# Mutating a nanobody against a Chloroflexota HTH domain

The target is an HTH domain-containing protein from a Chloroflexota bacterium.

Target sequence: MARDTIRAVRLVYLYDLLKQEPQSIRDLALQCGVSNDTITRDLVDLQLAPMCLRLRALDGRWTVAEERDG

Starting nanobody, numbered sequentially rather than by an antibody scheme: QVQLVETGGGLVQPGGSLRLSCTASGFDSTGHWRTWYRQAPGKQRELVAVISSDGSYTNYTDSVRGRFTISRDNTKNMVYLQMNSLKPEDTAVYYCNVFDTDSWGQGTQVTVSS

Here is the predicted structure of the unmutated complex.
């Protein structure tokens, strides 16, 4: 229970960070106080249901993709 | 430079099975997360499956959950996608990727004809 709530808060925070500017996994991990692998799992899960976010990486920096990128 | 080669695609009837393989060379990918994406004609590339570096975590897009299984063999630098109960909507070019890289192969075509 507590772990699911903590993750939910982190996922919202990650989404806000990714909307502000492109960021590396290392920088996101430092800002969230978690491991790179935890951020990697979060970025994957954000792209899957229920979130289904469209994310992209350019030069090792992640951001929210625009609708017309593809 | 990372070189990725996808194999195992083909033409299959609905309900059939295929096993895709991905070789990576020029790069030791054992410490990296691996992914499968697919792209159907006229659609954007979508994430299908992911596996963590040690294989302990996997996840799937909802439309394939329970039907597809991602796996890896780090001794061979290989990643696999076992696709069961295939449906026409699974028709696409399938790509493997080393997560957090810009390296993509040419893909392998999977066609499920009704």
């Amino acid at each position: 229970m507590a772990r699911d709530t903590i993750r939910a808060v982190r996922l919202v925070y990650l989404y806000d960070l990714l909307k502000q500017e492109p960021q590396s996994i290392r920088d996101l991990a430092l800002q969230c106080g978690v491991s790179n692998d935890t951020i990697t799992r979060d970025l994957v899960d954000l792209q899957l249901a229920p979130m289904c976010l469209r994310l992209r990486a350019l030069d090792g920096r992640w951001t929210v993709a625009e609708e017309r990128d593809g | 430079q990372v070189q990725l080669v996808e194999t195992g695609g083909g033409l299959v009837q609905p309900g059939g099975s295929l096993r895709l393989s991905c070789t990576a060379s020029g790069f030791d990918s054992t410490g990296h997360w691996r992914t499968w994406y697919r792209q159907a004609p006229g659609k954007q590339r979508e994430l299908v499956a992911v596996i963590s570096s040690d294989g302990s975590y996997t996840n799937y897009t909802d439309s394939v959950r329970g039907r597809f299984t991602i796996s890896r063999d780090n001794t061979k630098n290989m990643v696999y996608l076992q696709m069961n109960s295939l449906k026409p909507e699974d028709t696409a070019v399938y790509y493997c990727n080393v997560f957090d890289t810009d390296s993509w192969g040419q893909g392998t075509q999977v066609t499920v004809s009704s």

All structures here are modeled, so every effect on binding is a prediction, not a measurement.

Step 1. Together, p.Tyr57Val, p.Phe99Asp, p.Asp100His and p.Asp102Glu score far below the starting design, and no reliable pose emerges. Originally, binder Tyr57 in CDR2 rests against target Arg41 and hydrogen-bonds to Asp45. In CDR3, Phe99 lies against target Thr40, Val44 and Trp62, while Asp100 touches Ile25 and hydrogen-bonds to Trp62. Removing a hydroxyl and placing charge on a largely nonpolar patch could both be costly.

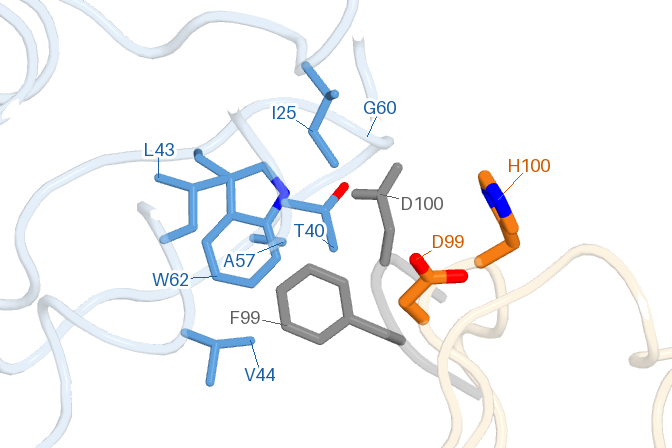
Binder p.Phe99Asp and p.Asp100His, overlaid on the earlier pose near target Ile25, Thr40, Val44 and Trp62, with old side chains gray, new ones orange and target residues blue. In every panel, a dashed line is a polar contact in that particular model; the discussion ignores those that don't recur across predictions.

Step 2. With p.Phe99Val alone, predicted affinity increases, and this becomes the best design so far. Of the phenylalanine's target partners, valine keeps only Trp62, while framework Gln44 of the binder gains contact with target Arg68. A smaller hydrophobic residue may fit more easily, but the contacts do not clearly explain the gain.

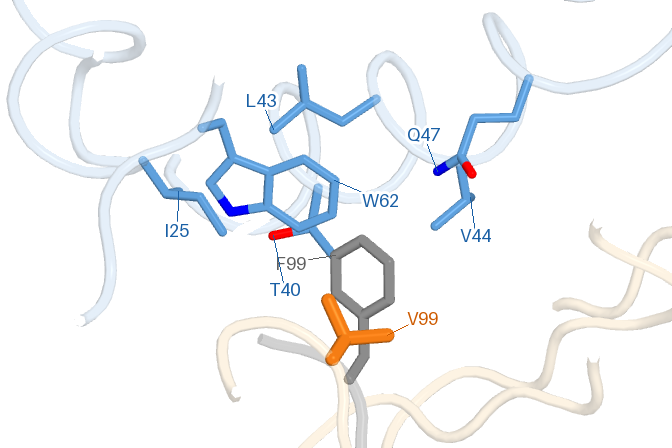
Binder p.Phe99Val beside target Thr40, Val44 and Trp62.

Step 3. Adding p.Asp100Glu and p.Asp102Trp is predicted to strengthen binding, and both carry forward. Binder Asp102 touched target Leu58; tryptophan instead spreads over Leu55, Arg56, Ala57 and Trp62, in the target's strands. Binder Val99 also reaches target Thr40 and Val44. Glu100, however, gives up target Ile25 and the Trp62 hydrogen bond, and sits near the like-charged Asp37. The broad indole ring plausibly supplies the gain, though neither mutation is tested alone.

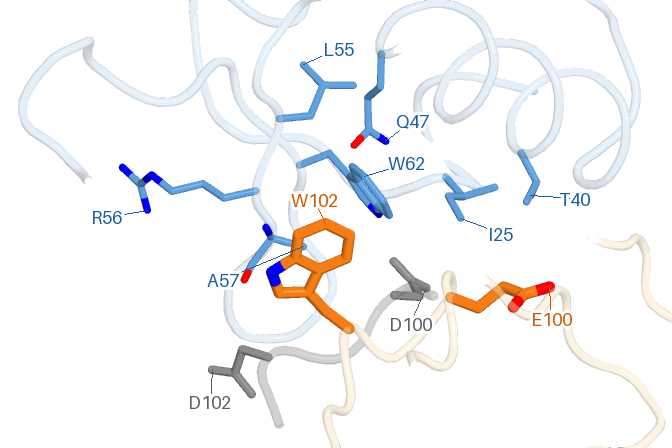
Binder p.Asp102Trp and p.Asp100Glu with target Ile25, Leu55, Arg56, Ala57 and Trp62.

Step 4. The CDR2 pair p.Val50Ile and p.Asn59Arg is predicted to impair binding severely. Binder Ile50 keeps valine's contact with target Val44 and adds Leu48. Binder Asn59, though, hydrogen-bonded to target Asp45 and leaned on Leu48. Arginine does neither and brings its positive charge near target Arg41, making it the likelier culprit.

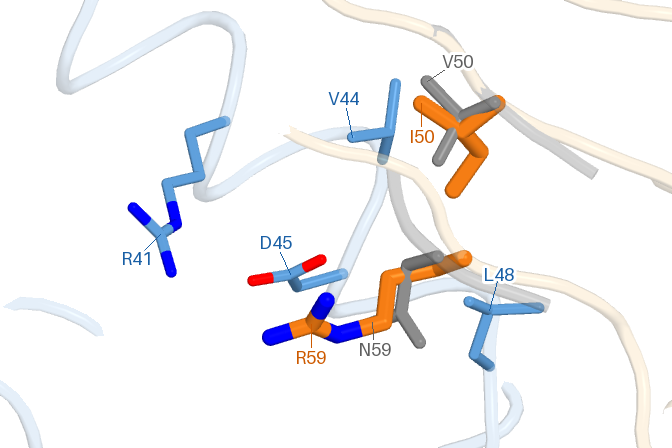
Binder p.Asn59Arg and p.Val50Ile with target Arg41, Val44, Asp45 and Leu48.

Step 5. On its own, p.Val50Thr scores about level with the best design so far and is not kept. Threonine has nearly the shape of valine and still sits against target Val44, so a hydroxyl seems tolerated here.

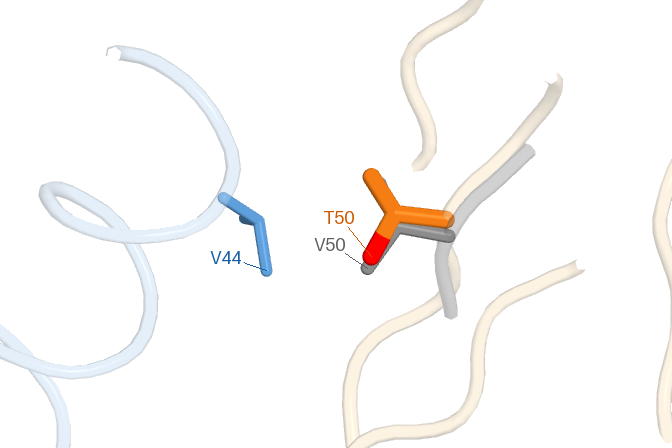
Binder p.Val50Thr next to target Val44.

Step 6. Combining p.Trp33Val, p.Tyr57His, p.Asn59Phe and p.Val99Leu gives a much poorer predicted binder. Trp33, in the binder's CDR1, lay across target Asp37, Thr40 and Arg41 and hydrogen-bonded to Asp37. That bond and the CDR2 bonds to target Asp45 disappear as the nanobody adopts another pose. Binder Val33 and Leu99 now meet target Tyr13 and its neighbors, suggesting that too little remains to hold the original site.

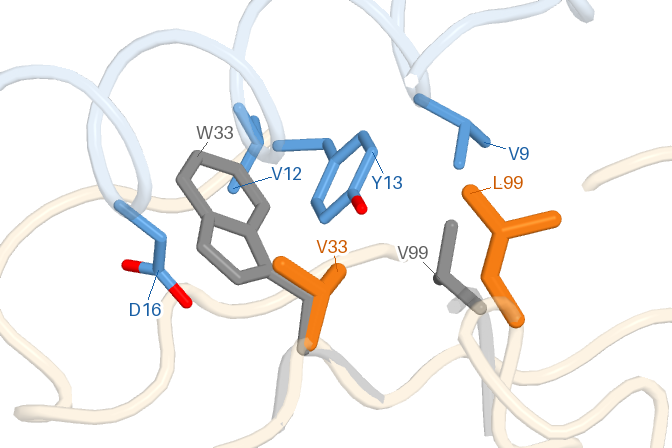
Binder p.Trp33Val and p.Val99Leu near target Val9, Val12, Tyr13 and Asp16, with the old binder overlaid on the new pose.

Step 7. Predicted affinity decreases sharply with p.Asn59His. Histidine still touches target Leu48 but loses the hydrogen bond to Asp45. Because nothing else is mutated, this is good evidence that binder position 59 matters, probably because the compact amide places a donor just where the carboxylate can accept it.

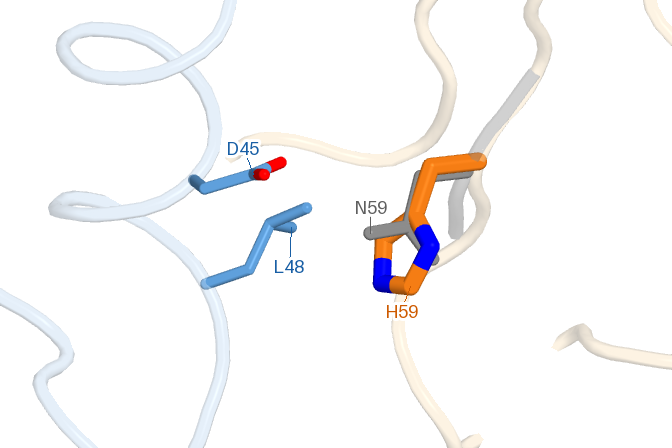
Binder p.Asn59His beside target Asp45 and Leu48.

Step 8. The set p.Tyr57Leu, p.Val99Ile, p.Glu100Leu and p.Trp102Tyr scores far below the best design so far. No trustworthy pose is found, so the new contacts are unknown. Leucine cannot reproduce binder Tyr57's bond to target Asp45, and tyrosine offers the target's strands less surface than Trp102, but blame cannot be apportioned.

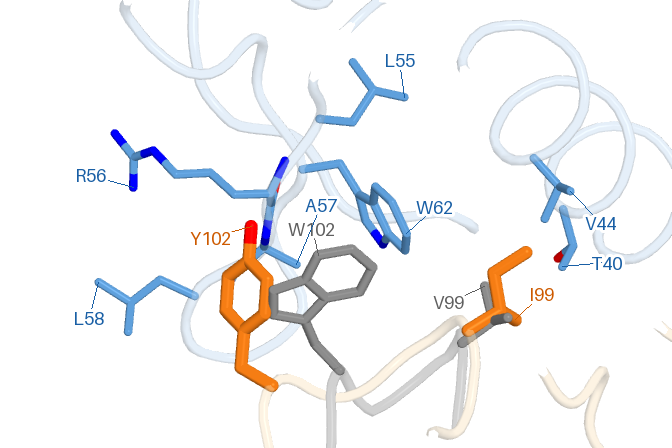
Binder p.Trp102Tyr and p.Val99Ile, overlaid on the earlier pose near target Thr40, Val44, Arg56, Ala57 and Trp62.

Step 9. Introducing p.Tyr57Met and p.Glu100Met is predicted to weaken binding greatly, again without a dependable pose. Removing binder Glu100 should relieve repulsion from target Asp37. Any such benefit may be outweighed at binder position 57, where methionine has neither a ring for target Arg41 nor a hydroxyl for Asp45.

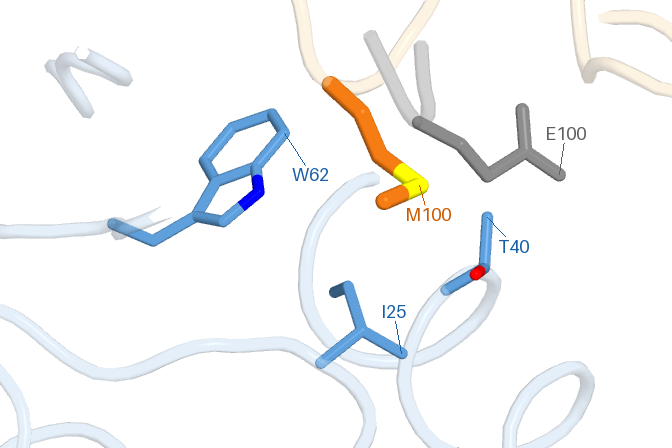
Binder p.Glu100Met near target Ile25, Thr40 and Trp62.

Step 10. With p.Tyr57Lys and p.Glu100Asp, predicted affinity decreases steeply. Binder Asp100 recovers target Ile25 and the Trp62 hydrogen bond, although Val99 slips off target Val44 and Trp102 off Leu55. Binder Lys57 might have paired with target Asp45, yet it only grazes Arg41. An opposite charge apparently does not replace a well-placed hydrogen bond.

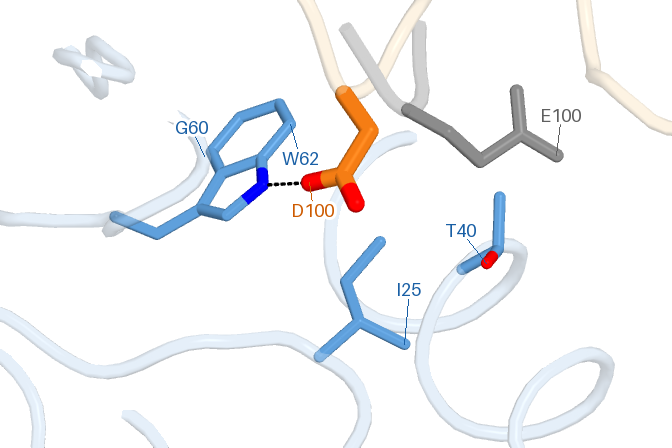
Binder p.Glu100Asp with target Ile25, Thr40 and Trp62.

Step 11. The variant carrying p.Trp33Met, p.Tyr57Phe, p.Val99Tyr and p.Trp102Ser is a poorer predicted binder. As in step 6, the nanobody relocates, with its Met33 and Tyr99 against target Tyr13 and its Phe57 among Val12, Tyr15, Leu46, Met51 and Leu53. Binder Ser102 finds no lasting partner. This hydrophobic packing does not seem to repay the lost hydrogen bonds and strand contacts.

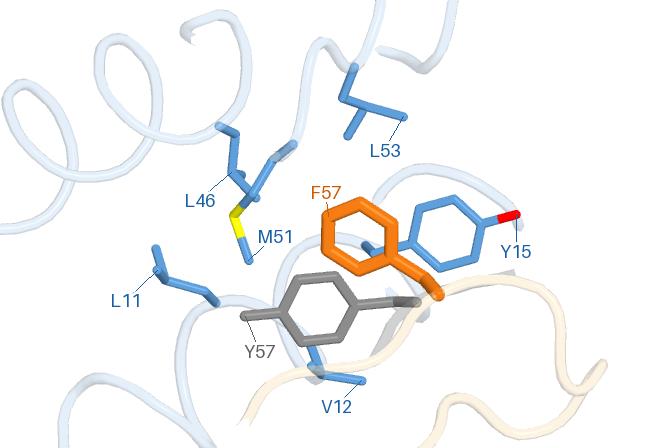
Binder p.Tyr57Phe among target Val12, Tyr15, Leu46, Met51 and Leu53, with the old binder overlaid on the new pose.

Step 12. Together, p.His32Tyr, p.Arg34Met, p.Val50Thr and p.Glu100Gln score above the best design so far, and all are kept. Binder Gln100 rests on target Thr40 without glutamate's repulsion from Asp37, and binder Trp33 extends to target Val44. Thr50, which made little difference alone, keeps its contact. Charge relief is a reasonable explanation, but CDR1 positions 32 and 34, which make no steady target contact before or after, could contribute indirectly.

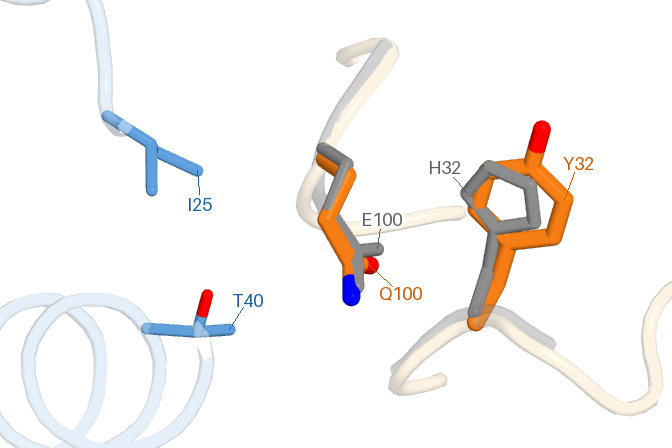
Binder p.Glu100Gln and p.His32Tyr, shown with target Ile25 and Thr40.

Step 13. Pairing p.Thr50Leu with p.Tyr57Trp is predicted to impair binding badly, and the model cannot place the nanobody with confidence. Binder Thr50 sat against target Val44, and Tyr57 against Arg41 and Asp45. Both replacements are bulkier and may crowd this helix, and tryptophan's donor lies in a different place from tyrosine's.

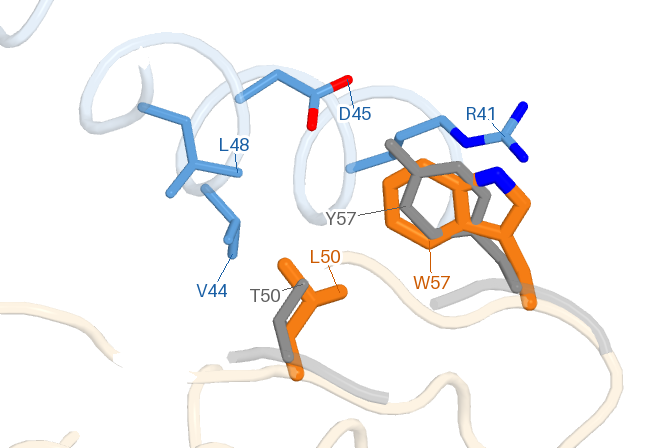
Binder p.Tyr57Trp and p.Thr50Leu with target Arg41, Val44, Asp45 and Leu48.

Step 14. The mutations p.Asn59Tyr and p.Gln100Leu yield a far poorer predicted binder with no credible pose. Tyrosine can donate a hydrogen bond, but probably reaches too far to mimic binder Asn59 at target Asp45. The cost of replacing binder Gln100 beside target Thr40 cannot be separated out.

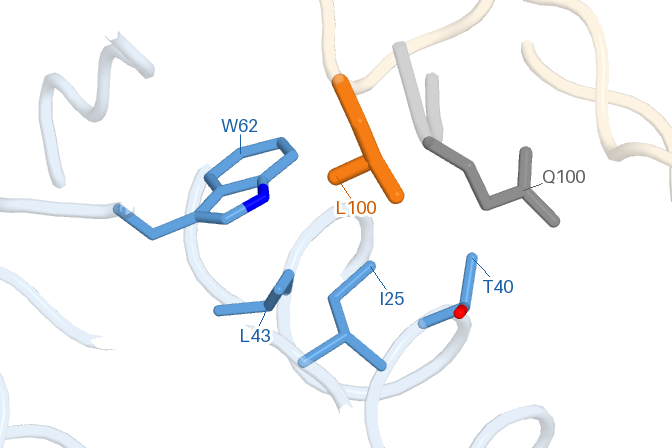
Binder p.Gln100Leu, overlaid on the earlier pose near target Ile25, Thr40 and Trp62.

Step 15. Predicted affinity decreases markedly with p.Tyr57Asn and p.Val99Glu, and the pose is unresolved. Asparagine may be too short to reach target Asp45 from binder position 57. Glutamate puts a charge where binder Val99 met target Thr40, Val44 and Trp62, echoing the aspartate of step 1.

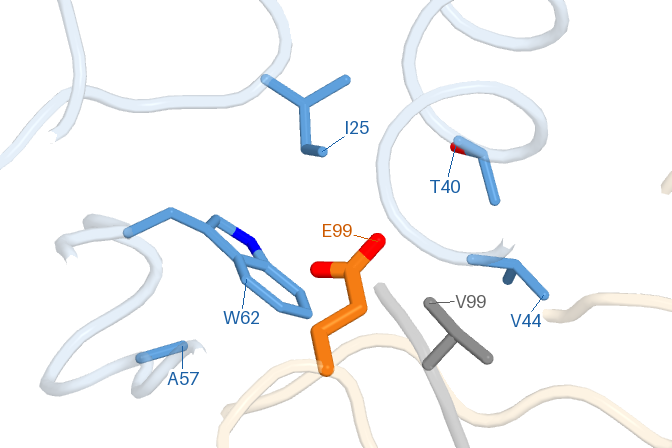
Binder p.Val99Glu near target Thr40, Val44 and Trp62.

Step 16. In CDR1, p.Trp33Tyr and p.Thr35Phe are predicted to weaken binding substantially. Binder Tyr33 trades the hydrogen bond with target Asp37 for one with Arg41, and Phe35 presses on target Val44, which threonine only brushed. Meanwhile binder Tyr57 loses its bond to target Asp45, Val99 leaves Val44 and Gln100 leaves Thr40. The added bulk may displace the neighboring loops.

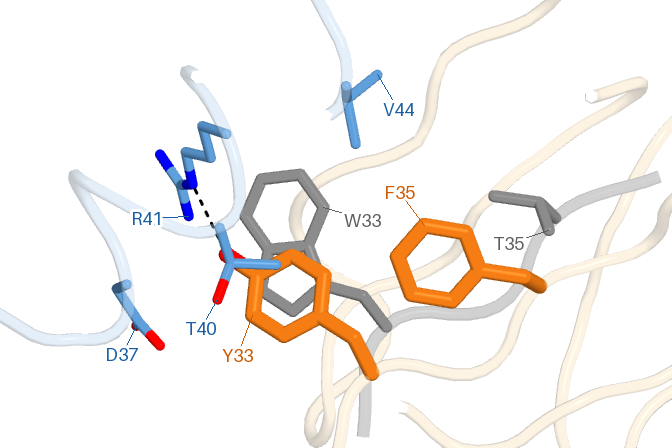
Binder p.Trp33Tyr and p.Thr35Phe with target Asp37, Thr40, Arg41 and Val44.

Step 17. A design with p.Trp33Phe and p.Asn59Asp scores far below the best design so far. Binder Phe33 still covers target Asp37, Thr40 and Arg41, but lacks the indole NH that bonded to Asp37. Binder Asp59 keeps target Leu48 while exchanging the Asp45 hydrogen bond for a like-charge encounter. Either loss could explain the drop.

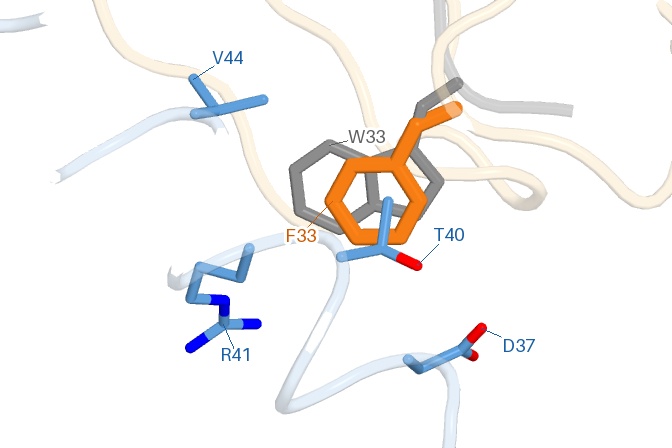
Binder p.Trp33Phe against target Asp37, Thr40, Arg41 and Val44.

The best design overall comes from step 12. It has a confidently modeled interface and is predicted to bind far better than the start, carrying p.His32Tyr, p.Arg34Met, p.Val50Thr, p.Phe99Val, p.Asp100Gln and p.Asp102Trp.

Final nanobody: QVQLVETGGGLVQPGGSLRLSCTASGFDSTGYWMTWYRQAPGKQRELVATISSDGSYTNYTDSVRGRFTISRDNTKNMVYLQMNSLKPEDTAVYYCNVVQTWSWGQGTQVTVSS

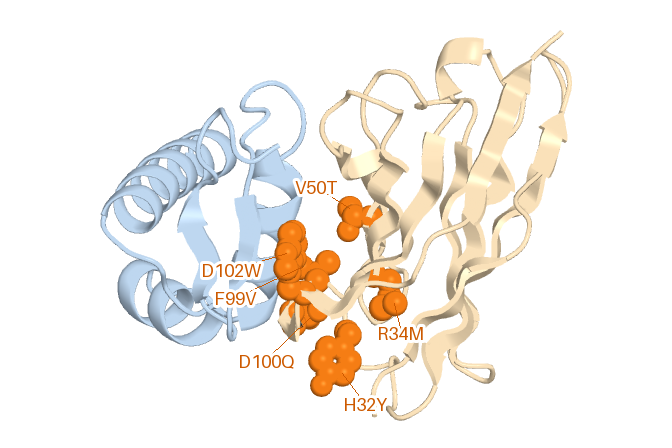
The final complex, with the target pale blue, the binder pale orange and side chains that differ from the start as orange spheres.

The predictions favor well-placed, uncharged donors for the target's helical aspartates: binder Trp33 for Asp37, and Tyr57 and Asn59 for Asp45. Every variant replacing one of these scores lower, though only Asn59 is tested alone. Around target Val44, they favor small branched side chains, valine or threonine at binder position 50 and valine at 99. They also favor tryptophan at 102, covering target Arg56, Ala57 and Trp62, and, more tentatively, neutral glutamine at 100. The binder's framework completes the interface, with Tyr37 hydrogen-bonding to target Gln47, Gln44 bonding to target Arg54, and Leu47 resting on target Val44, Gln47 and Leu48.

The same predictions argue against charge at binder positions 57, 59 and 99, extra bulk at 35 and 50, and any substitution that sacrifices the hydrogen bonds to target Asp37 and Asp45.